The target was a DUF2867 domain-containing protein from Pseudoxanthomonas.

Target sequence: MTRLSRARTCAVPADSALRPAVGGAYFAHCAGIALPCAPASALQAYRDLAALVPGWFEGLMGMRNRAMRMLGMKDLGRIGATGAGDVCVGDKIGIFTVFGHTPDEIVLGDEDRHLRVTLSLQLKREDGAARLYCATVVERPNRLGRFYMLPVNPIHRLIVPYLLEHYARRLRDEHAPSTKDTP

Starting nanobody, numbered sequentially along its chain: QVQLVETGGGLVQAGGSLRLSCAASGRIFNLLVMAWFRQAPGTEREFVALIDGEGRTDYADSVKGRFVISRDNDKNMAYLQMNSLKSEDTAIYYCGAGLPFPGIDLRDASSYNYWGQGTQVTVSS

The two are predicted to dock like this:
């Protein structure tokens, strides 16, 4: 039986493509988790995590998007609308634009006139399992962007570990041997 | 999108110097490895130098000690200072940019997603 994984705050891995942005960031957060089996790719892990975003959080993003349109800022769309198939640099998946990806790491982000957000998902594979790291960096916020980050910081520190743990449980349940006759 | 534009090429006498500039547009310059490659007629692009977002550098053996790569993240610029130029340095010089994913060979042109149009450097003997 695979133990239930907990997401832990950690340093952005030294070999992550996002690492150079950490030192100058207004906000940086990385959470890591052990996965019981490796997803096919970092892109797939991103899609799986985006699909697990709770409806109440999509609702909060909807209210945020409406407020941003009132301030002349762009609407990011829906987090869970990530599509399927291969992606190219420059494509939008979910709320972010892809800056690059390999099977083991995807870097995405968005920028508006108030702040720049960059996210990395990195897989470190081991013996049929993996560790997954979700790193987020926010740079160059103006005054409105800093004000926006006041509630986003604590929410981010809660939602990212939640998604990682839920994903690990889902992978365990989908890829573990069946024990249907176990009470 | 990142767009790259090279400037600073030209004709120079052997032993002389040139400074190439690469202007980048786009939102992720500080994450990008910036590199210079060169291509003489009838050859493949050859690695010259690279500099990562943290300022760490690497050079081809043929230019080490003569060329200096640098970057200015505030201006989204990368530079190649070329000193003690030789006739074999004659080539079109291309600025490339890419994300430094683990396991990628940064000396390989295929690791770079963005390219400029190139600038000609000609070294007369």
């Amino acid at each position: 039986m695979t133990r239930l994984s907990r997401a832990r705050t950690c340093a952005v891995p030294a070999d992550s493509a996002l690492r150079p942005a950490v030192g100058g960031a207004y906000f940086a957060h990385c959470a890591g988790i052990a996965l019981p089996c490796a997803p096919a790719s970092a892109l797939q892990a991103y899609r799986d995590l985006a699909a697990l975003v709770p409806g109440w959080f999509e609702g909060l993003m909807g209210m945020r998007n409406r407020a941003m349109r009132m301030l002349g800022m762009k609407d990011l769309g829906r987090i869970g609308a990530t599509g399927a198939g291969d992606v190219c640099v420059g494509d939008k998946i979910g709320i972010f634009t892809v800056f690059g990806h390999t099977p083991d790491e995807i870097v995405l982000g968005d920028e508006d006139r108030h702040l720049r957000v960059t996210l990395s998902l990195q897989l470190k594979r081991e013996d049929g399992a993996a560790r997954l790291y979700c790193a987020t960096v926010v740079e160059r916020p103006n005054r409105l962007g800093r004000f926006y980050m006041l509630p986003v910081n604590p929410i981010h520190r809660l939602i990212v570990p939640y998604l990682l743990e839920h994903y690990a449980r889902r992978l365990r349940d989908e890829h573990a041997p069946s024990t249907k006759d176990t009470p | 999108q990142v767009q790259l534009v090279e400037t600073g090429g030209g004709l120079v006498q052997a032993g002389g110097s040139l400074r190439l500039s690469c202007a980048a547009s786009g939102r992720i310059f500080n994450l990008l490895v910036m590199a210079w490659f060169r291509q003489a007629p009838g050859t493949e692009r050859e690695f010259v130098a690279l500099i990562d977002g943290e300022g760490r550098t690497d050079y081809a053996d043929s230019v080490k000690g003569r060329f200096v790569i640098s970057r200015d993240n505030d201006k989204n610029m990368a530079y190649l200072q070329m000193n003690s130029l030789k006739s074999e340095d004659t080539a079109i010089y291309y600025c490339g940019a890419g994300l430094p994913f683990p396991g990628i060979d940064l000396r390989d042109a295929s690791s770079y997603n963005y390219w400029g149009q190139g600038t000609q450097v000609t070294v007369s003997s």

All structures and outcomes here were computed predictions, and nothing was measured in a laboratory.

## Design 1: Position 101

The first mutation was phenylalanine 101 to tryptophan, in the binder's CDR3. The phenylalanine had rested against the target's loop residue Ala17 and its strand residues Gly100, His101, Thr102, Glu105 and Val107.

The tryptophan variant showed poorer predicted binding and was dropped. It could not be placed reliably on the target, so its contacts were unknown. The larger double ring may have been too bulky for the site.

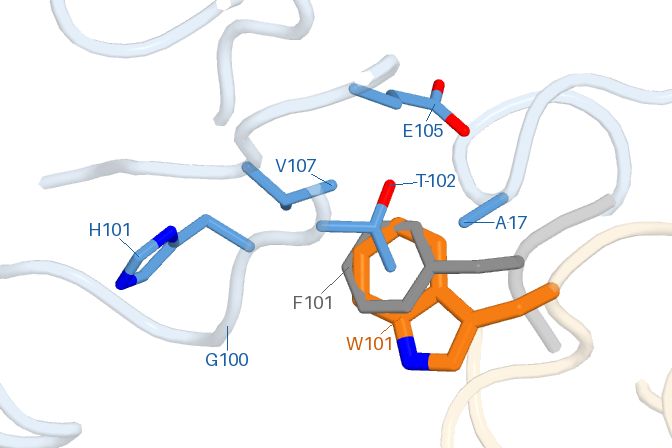
Phenylalanine 101 to tryptophan, with the old side chain gray, the new one orange, and target residues including Ala17, His101 and Val107 blue. Each close-up shows one of several predicted models, with close polar atoms joined by dashes; only those that persist from model to model count as bonds in the text.

## Design 2: Position 101

The same binder residue, lying between target Ala17 and the strands, was changed from phenylalanine 101 to glutamine.

If this mutation were made, binding would probably be compromised, so the parent sequence stayed. No dependable model of the complex emerged. A flexible, polar amide presumably could not replace the ring's broad nonpolar face.

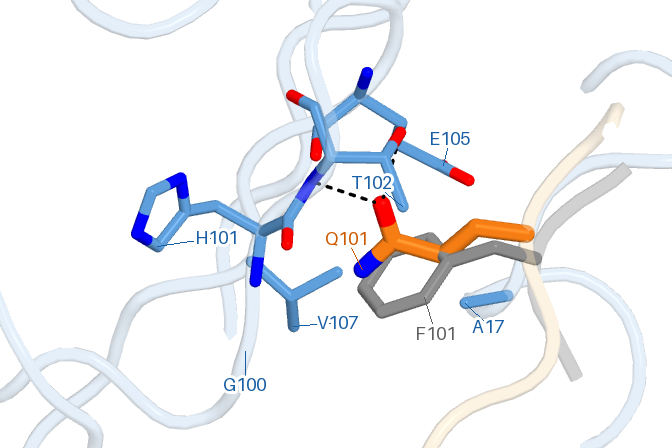
Phenylalanine 101 to glutamine, near target Ala17, Gly100, His101 and Val107.

## Design 3: Positions 31, 104 and 114

This design combined leucine 31 to tyrosine in CDR1 with isoleucine 104 to leucine and tyrosine 114 to tryptophan in CDR3. Leu31 had packed against target Leu18, Pro20 and Ala21, Ile104 had grazed target Thr102, and Tyr114 had leaned on target Val89.

The triple variant was predicted to bind worse and was set aside. Its placement was uncertain. Larger rings at 31 and 114 could have crowded the interface, but no single mutation could be blamed.

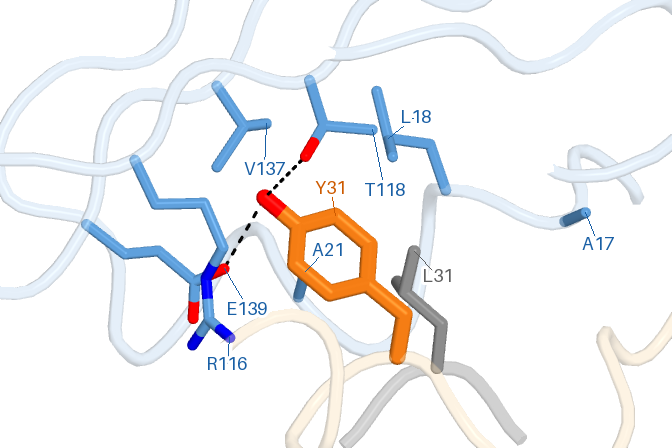
Leucine 31 to tyrosine, near target Ala17, Leu18 and Ala21.

## Design 4: Position 102

In CDR3, proline 102 was changed to arginine. The proline had sat against Asp15 in a target loop.

The variant's predicted affinity was higher than that of the parent sequence, which it replaced. Arg102 kept the packing and formed salt bridges with target Asp15 and Asp104. A long, positive side chain likely suited these acidic loops, whose charges proline could not pair with.

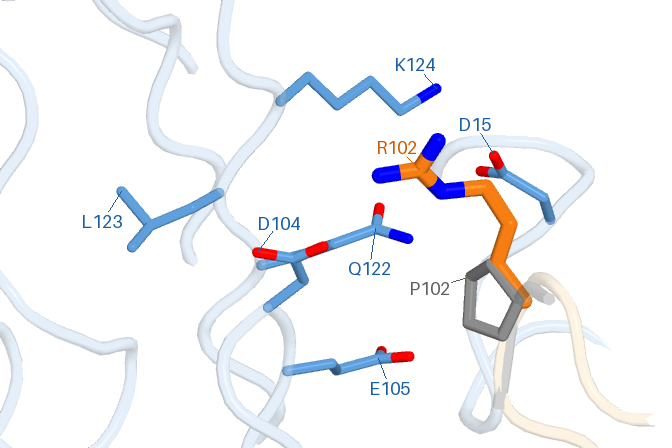
Proline 102 to arginine, with target Asp15, Asp104 and Glu105.

## Design 5: Position 99

Next came leucine 99 to glycine in CDR3. The leucine had packed on the target's strand residues Phe99 and Val107.

The glycine variant showed much poorer predicted binding and was not kept. It had no trustworthy bound position. Removing the side chain probably uncovered a hydrophobic patch, and glycine may also have loosened the loop.

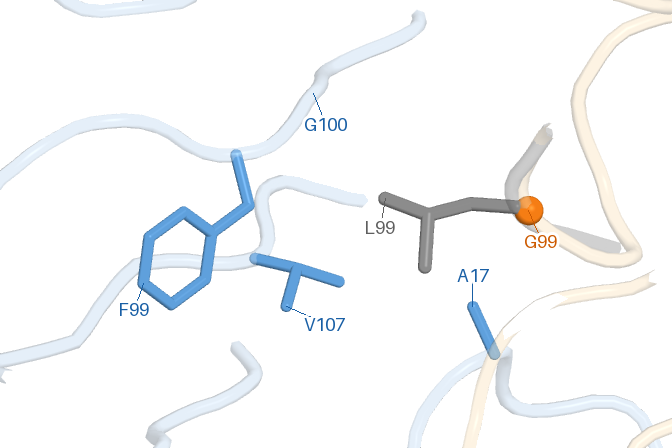
Leucine 99 to glycine, with the variant laid onto the earlier design's pose beside target Phe99 and Val107.

## Design 6: Positions 53, 99 and 102

Glycine 53 to methionine, in CDR2, came with leucine 99 to tyrosine and arginine 102 to asparagine. Gly53 had made no steady contact, Leu99 had covered target Phe99 and Val107, and Arg102 had paired with target Asp15 and Asp104.

If these mutations were made, binding would probably be severely compromised, and none was retained. The complex could not be modelled with confidence. Neutral asparagine could not form arginine's salt bridges, a plausible cost, though the other mutations may also have mattered.

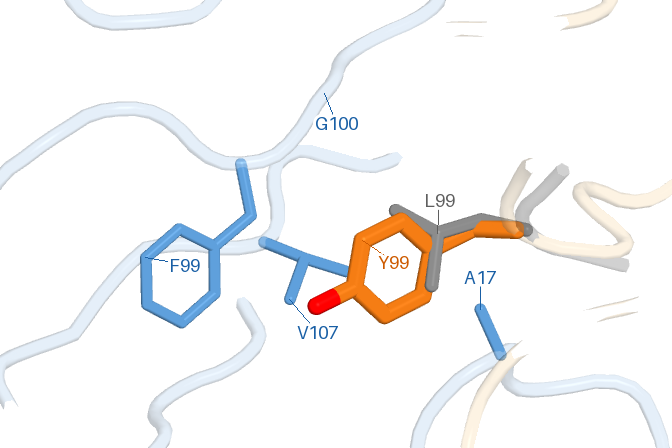
Leucine 99 to tyrosine, near target Ala17, Phe99 and Val107.

## Design 7: Position 28

In CDR1, isoleucine 28 was changed to tryptophan. The isoleucine had touched target Phe99.

The variant was predicted to bind about as well, and the parent sequence stood. Trp28 reached target Gly109, Asp110 and Arg116 as well as Phe99. The binder's Arg27 gained a hydrogen bond to the backbone of target Glu111 but lost its own backbone bond to Arg116. There seemed to be room for a large ring, but little reward for it.

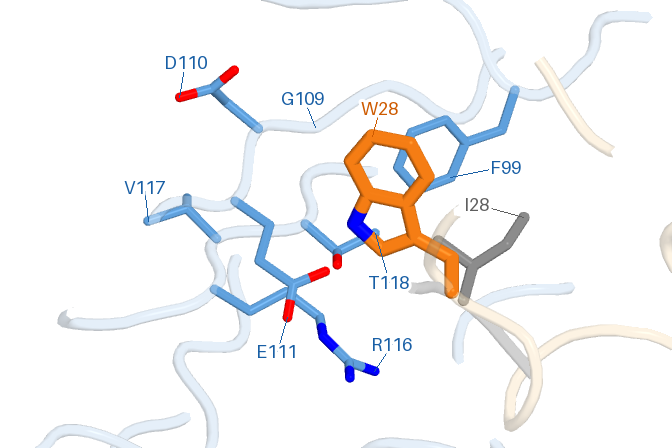
Isoleucine 28 to tryptophan, with target Phe99, Gly109, Asp110 and Arg116.

## Design 8: Position 30

Another CDR1 mutation was asparagine 30 to aspartate. The asparagine had formed a hydrogen bond with target Glu139.

The variant's predicted affinity was about the same as that of the parent sequence, and it was not adopted. Asp30 put a negative charge close to Glu139, which would normally be unfavorable. Its lack of effect suggested that this contact contributed little.

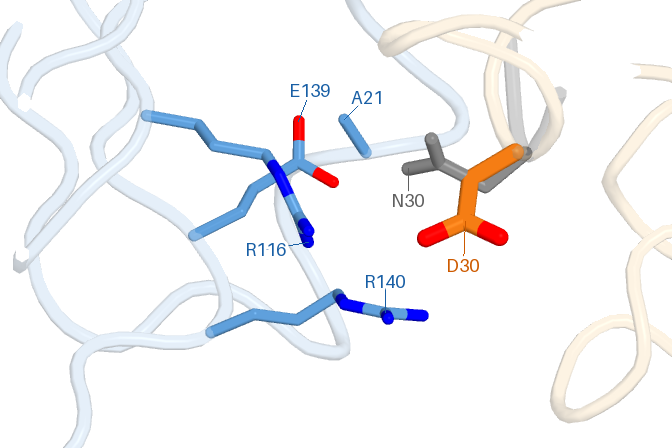
Asparagine 30 to aspartate, near target Ala21, Arg116 and Glu139.

## Design 9: Position 53

Glycine 53, which had no steady contact with the target, was changed to serine.

The serine variant showed better predicted binding and became the parent sequence. Ser53 brushed Pro20 in a target helix, while the binder's Arg27 now lay near the like charge of target Arg116. These contacts hardly explained the gain, although serine may have steadied CDR2.

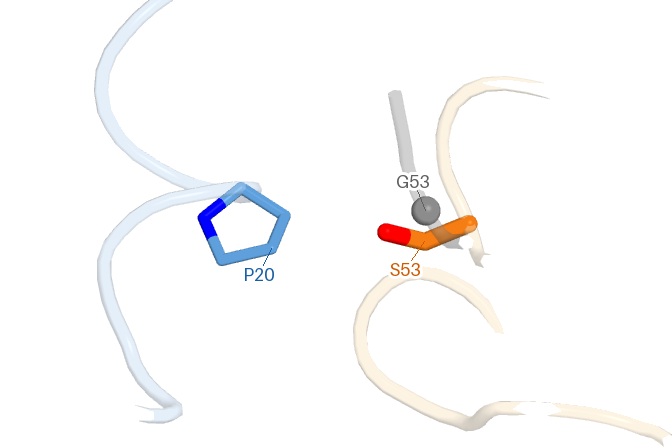
Glycine 53 to serine, beside target Pro20.

## Design 10: Position 101

This design changed phenylalanine 101 to asparagine. The ring had still spanned target Ala17, Gly100, His101, Thr102, Glu105 and Val107.

If this mutation were made, binding would probably be greatly weakened, so phenylalanine stayed. No reliable bound arrangement was found. Asparagine, polar like glutamine and shorter still, probably left much of the site unfilled.

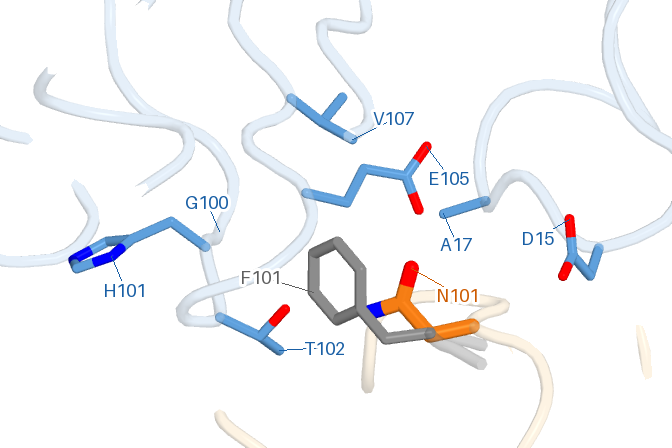
Phenylalanine 101 to asparagine, with the variant laid onto the earlier design's pose near target Ala17, His101 and Val107.

## Design 11: Positions 28, 100 and 113

Isoleucine 28 to leucine came with proline 100 to arginine and asparagine 113 to aspartate, both in CDR3. Ile28 had packed on target Phe99, Pro100 had skimmed target Ala17, and Asn113 had lacked a steady partner.

The triple variant was predicted to bind better, and all its mutations were carried forward. Leu28 stayed on Phe99, Arg100 lightly touched target Asp15, Ser16 and Ala17, and Asp113 packed on target Val89. The binder's Arg27 lost its packing on target Glu111. More positive charge near Asp15 or the added contact with Val89 could have helped, but the effects could not be separated.

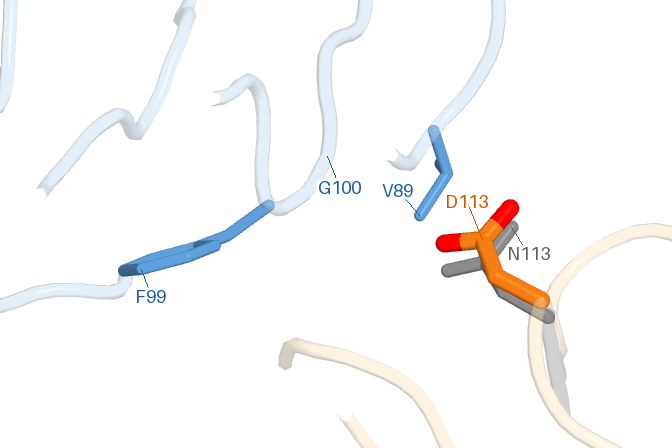
Asparagine 113 to aspartate, with target Val89, Phe99 and Gly100.

## Design 12: Position 101

Here phenylalanine 101, which had bridged target Ala17 and the strands around His101 and Val107, was changed to leucine.

The variant's predicted affinity was lower than that of the parent sequence, and it was discarded. Leu101 held the strand contacts but missed Ala17. The binder's Arg102 gained a backbone hydrogen bond to target Thr102 but stopped packing on Asp15, and its Tyr114 lost a hydrogen bond to the target's Phe99 backbone. Binder Arg27 shifted from target Arg116 to a salt bridge with Glu111. Hydrophobicity alone seemed insufficient here without phenylalanine's reach and flat shape.

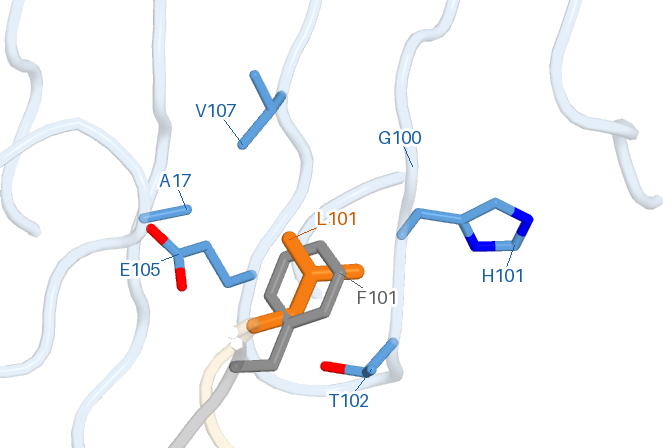
Phenylalanine 101 to leucine, with target Ala17, His101, Thr102 and Val107.

## Design 13: Position 99

The binder's leucine 99, seated on target Phe99 and Val107, was changed to phenylalanine.

The phenylalanine variant showed essentially unchanged predicted binding, so leucine remained. The ring kept those contacts and added target Ala17 and Gly100. Binder Arg27 gained a salt bridge with target Glu111, while binder Leu31 lost touch with target Leu18. Either hydrophobic side chain apparently covered the patch well enough.

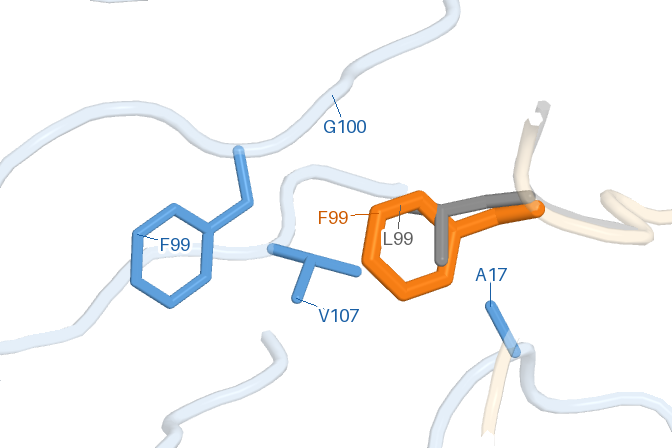
Leucine 99 to phenylalanine, with target Ala17, Phe99, Gly100 and Val107.

## Design 14: Position 27

In CDR1, arginine 27 was changed to aspartate. The arginine had packed on target Phe99 and Arg116, despite the latter's like charge, and had hydrogen-bonded to target Thr118 and the backbone of Asp110.

If this mutation were made, binding would probably be badly compromised, so arginine was kept. Asp27 lost those contacts and lay against the negatively charged target Glu111. Charge repulsion and the loss of a long hydrogen-bond donor probably both contributed.

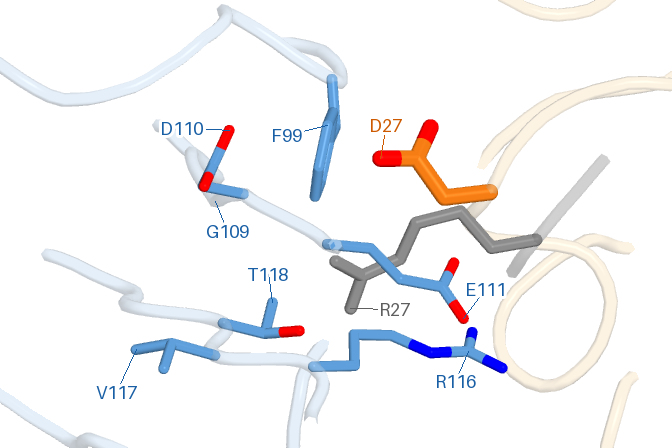
Arginine 27 to aspartate, with target Asp110, Glu111, Arg116 and Thr118.

## Design 15: Positions 31, 99 and 101

This design joined leucine 31 to phenylalanine, leucine 99 to isoleucine and phenylalanine 101 to methionine. Leu31 had touched target Leu18, Pro20 and Ala21, Leu99 had covered target Phe99 and Val107, and Phe101 had occupied its site between target Ala17 and the strands.

The variant was predicted to bind far worse and was dropped. Its position on the target was unresolved. All the new residues were hydrophobic, so shape was the likely problem. Losing Phe101 had been costly before, but its share here was unknown.

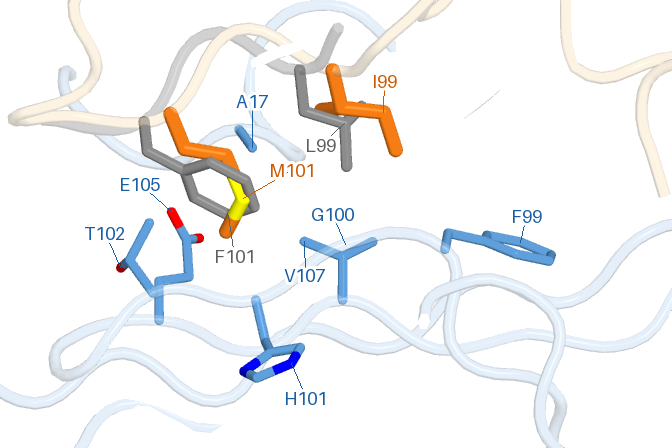
Phenylalanine 101 to methionine and leucine 99 to isoleucine, near target Ala17, Phe99, His101 and Val107.

## Design 16: Positions 27, 100 and 101

Arginine 27 to glutamine came with arginine 100 to lysine and phenylalanine 101 to serine. Arg27 had bonded to target Asp110 and Thr118, Arg100 had grazed the target's Asp15 loop, and Phe101 had packed from target Ala17 across to Val107.

The variant's predicted affinity was far below that of the parent sequence, which was retained. No convincing complex was obtained. Replacing either Arg27 or Phe101 alone had already been unfavorable, so both were suspects, and lysine's effect could not be judged.

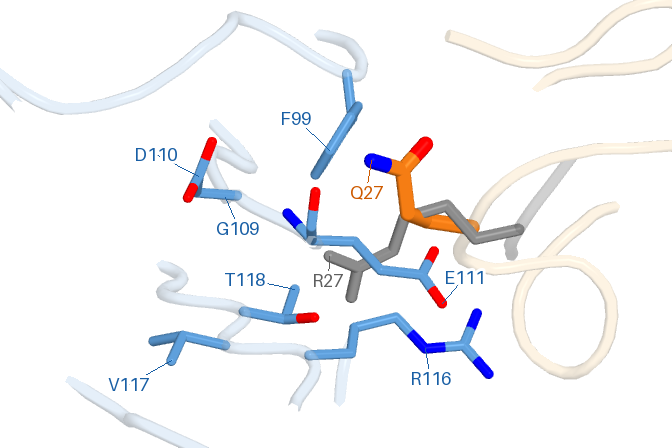
Arginine 27 to glutamine, near target Phe99, Asp110, Arg116 and Thr118.

## Design 17: Position 30

Asparagine 30 was changed to glycine. In this parent sequence, it had only lightly touched target Pro20, Ala21 and Glu139.

The glycine variant showed about the same predicted binding and was not adopted. Gly30 kept just a faint contact with Pro20. As with aspartate, the result suggested that this side chain mattered little.

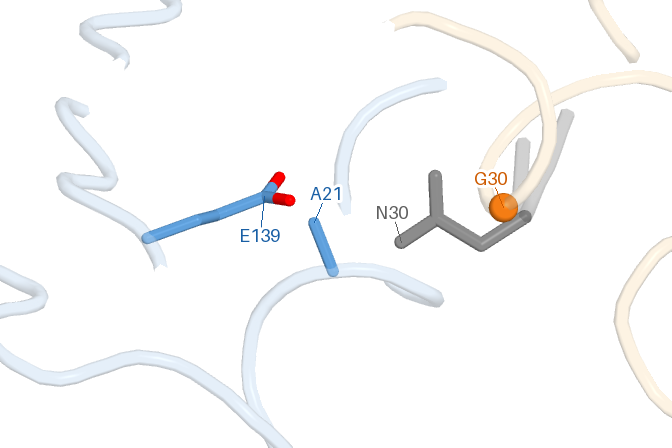
Asparagine 30 to glycine, near target Ala21 and Glu139.

## The resulting binder

Design 11 was the best overall. It carried isoleucine 28 to leucine, glycine 53 to serine, proline 100 to arginine, proline 102 to arginine and asparagine 113 to aspartate. It was predicted to bind far better than the starting nanobody, with moderate confidence in the modelled interface.

Final sequence: QVQLVETGGGLVQAGGSLRLSCAASGRLFNLLVMAWFRQAPGTEREFVALIDSEGRTDYADSVKGRFVISRDNDKNMAYLQMNSLKSEDTAIYYCGAGLRFRGIDLRDASSYDYWGQGTQVTVSS

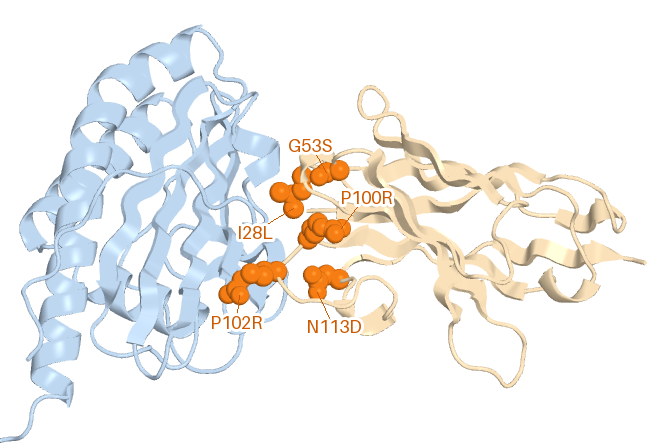
The whole final complex, with the target pale blue, the binder pale orange, and side chains that differ from the start as orange spheres.

## What the predictions favored

The predictions favored a hydrophobic CDR3 center on the target's strands. Binder position 101 called for phenylalanine, reaching from target Ala17 to Val107, and position 99 for leucine or phenylalanine over target Phe99 and Val107. Arginines flanked this center, with binder Arg102 pairing with target Asp15 and Asp104, and binder Arg27 bonding to target Thr118 and the Asp110 backbone.

Serine was preferred to glycine at binder position 53, near target Pro20. Binder Leu28, Arg100 and Asp113 were supported only as a group, while Leu31 and Tyr114 supplied packing that was never tested separately. Positions 28 and 30 appeared tolerant.

The changes to avoid were larger, smaller or polar replacements for binder Phe101, loss of the side chain at 99, and a negative charge at 27. Extra contacts alone did not ensure better predicted binding.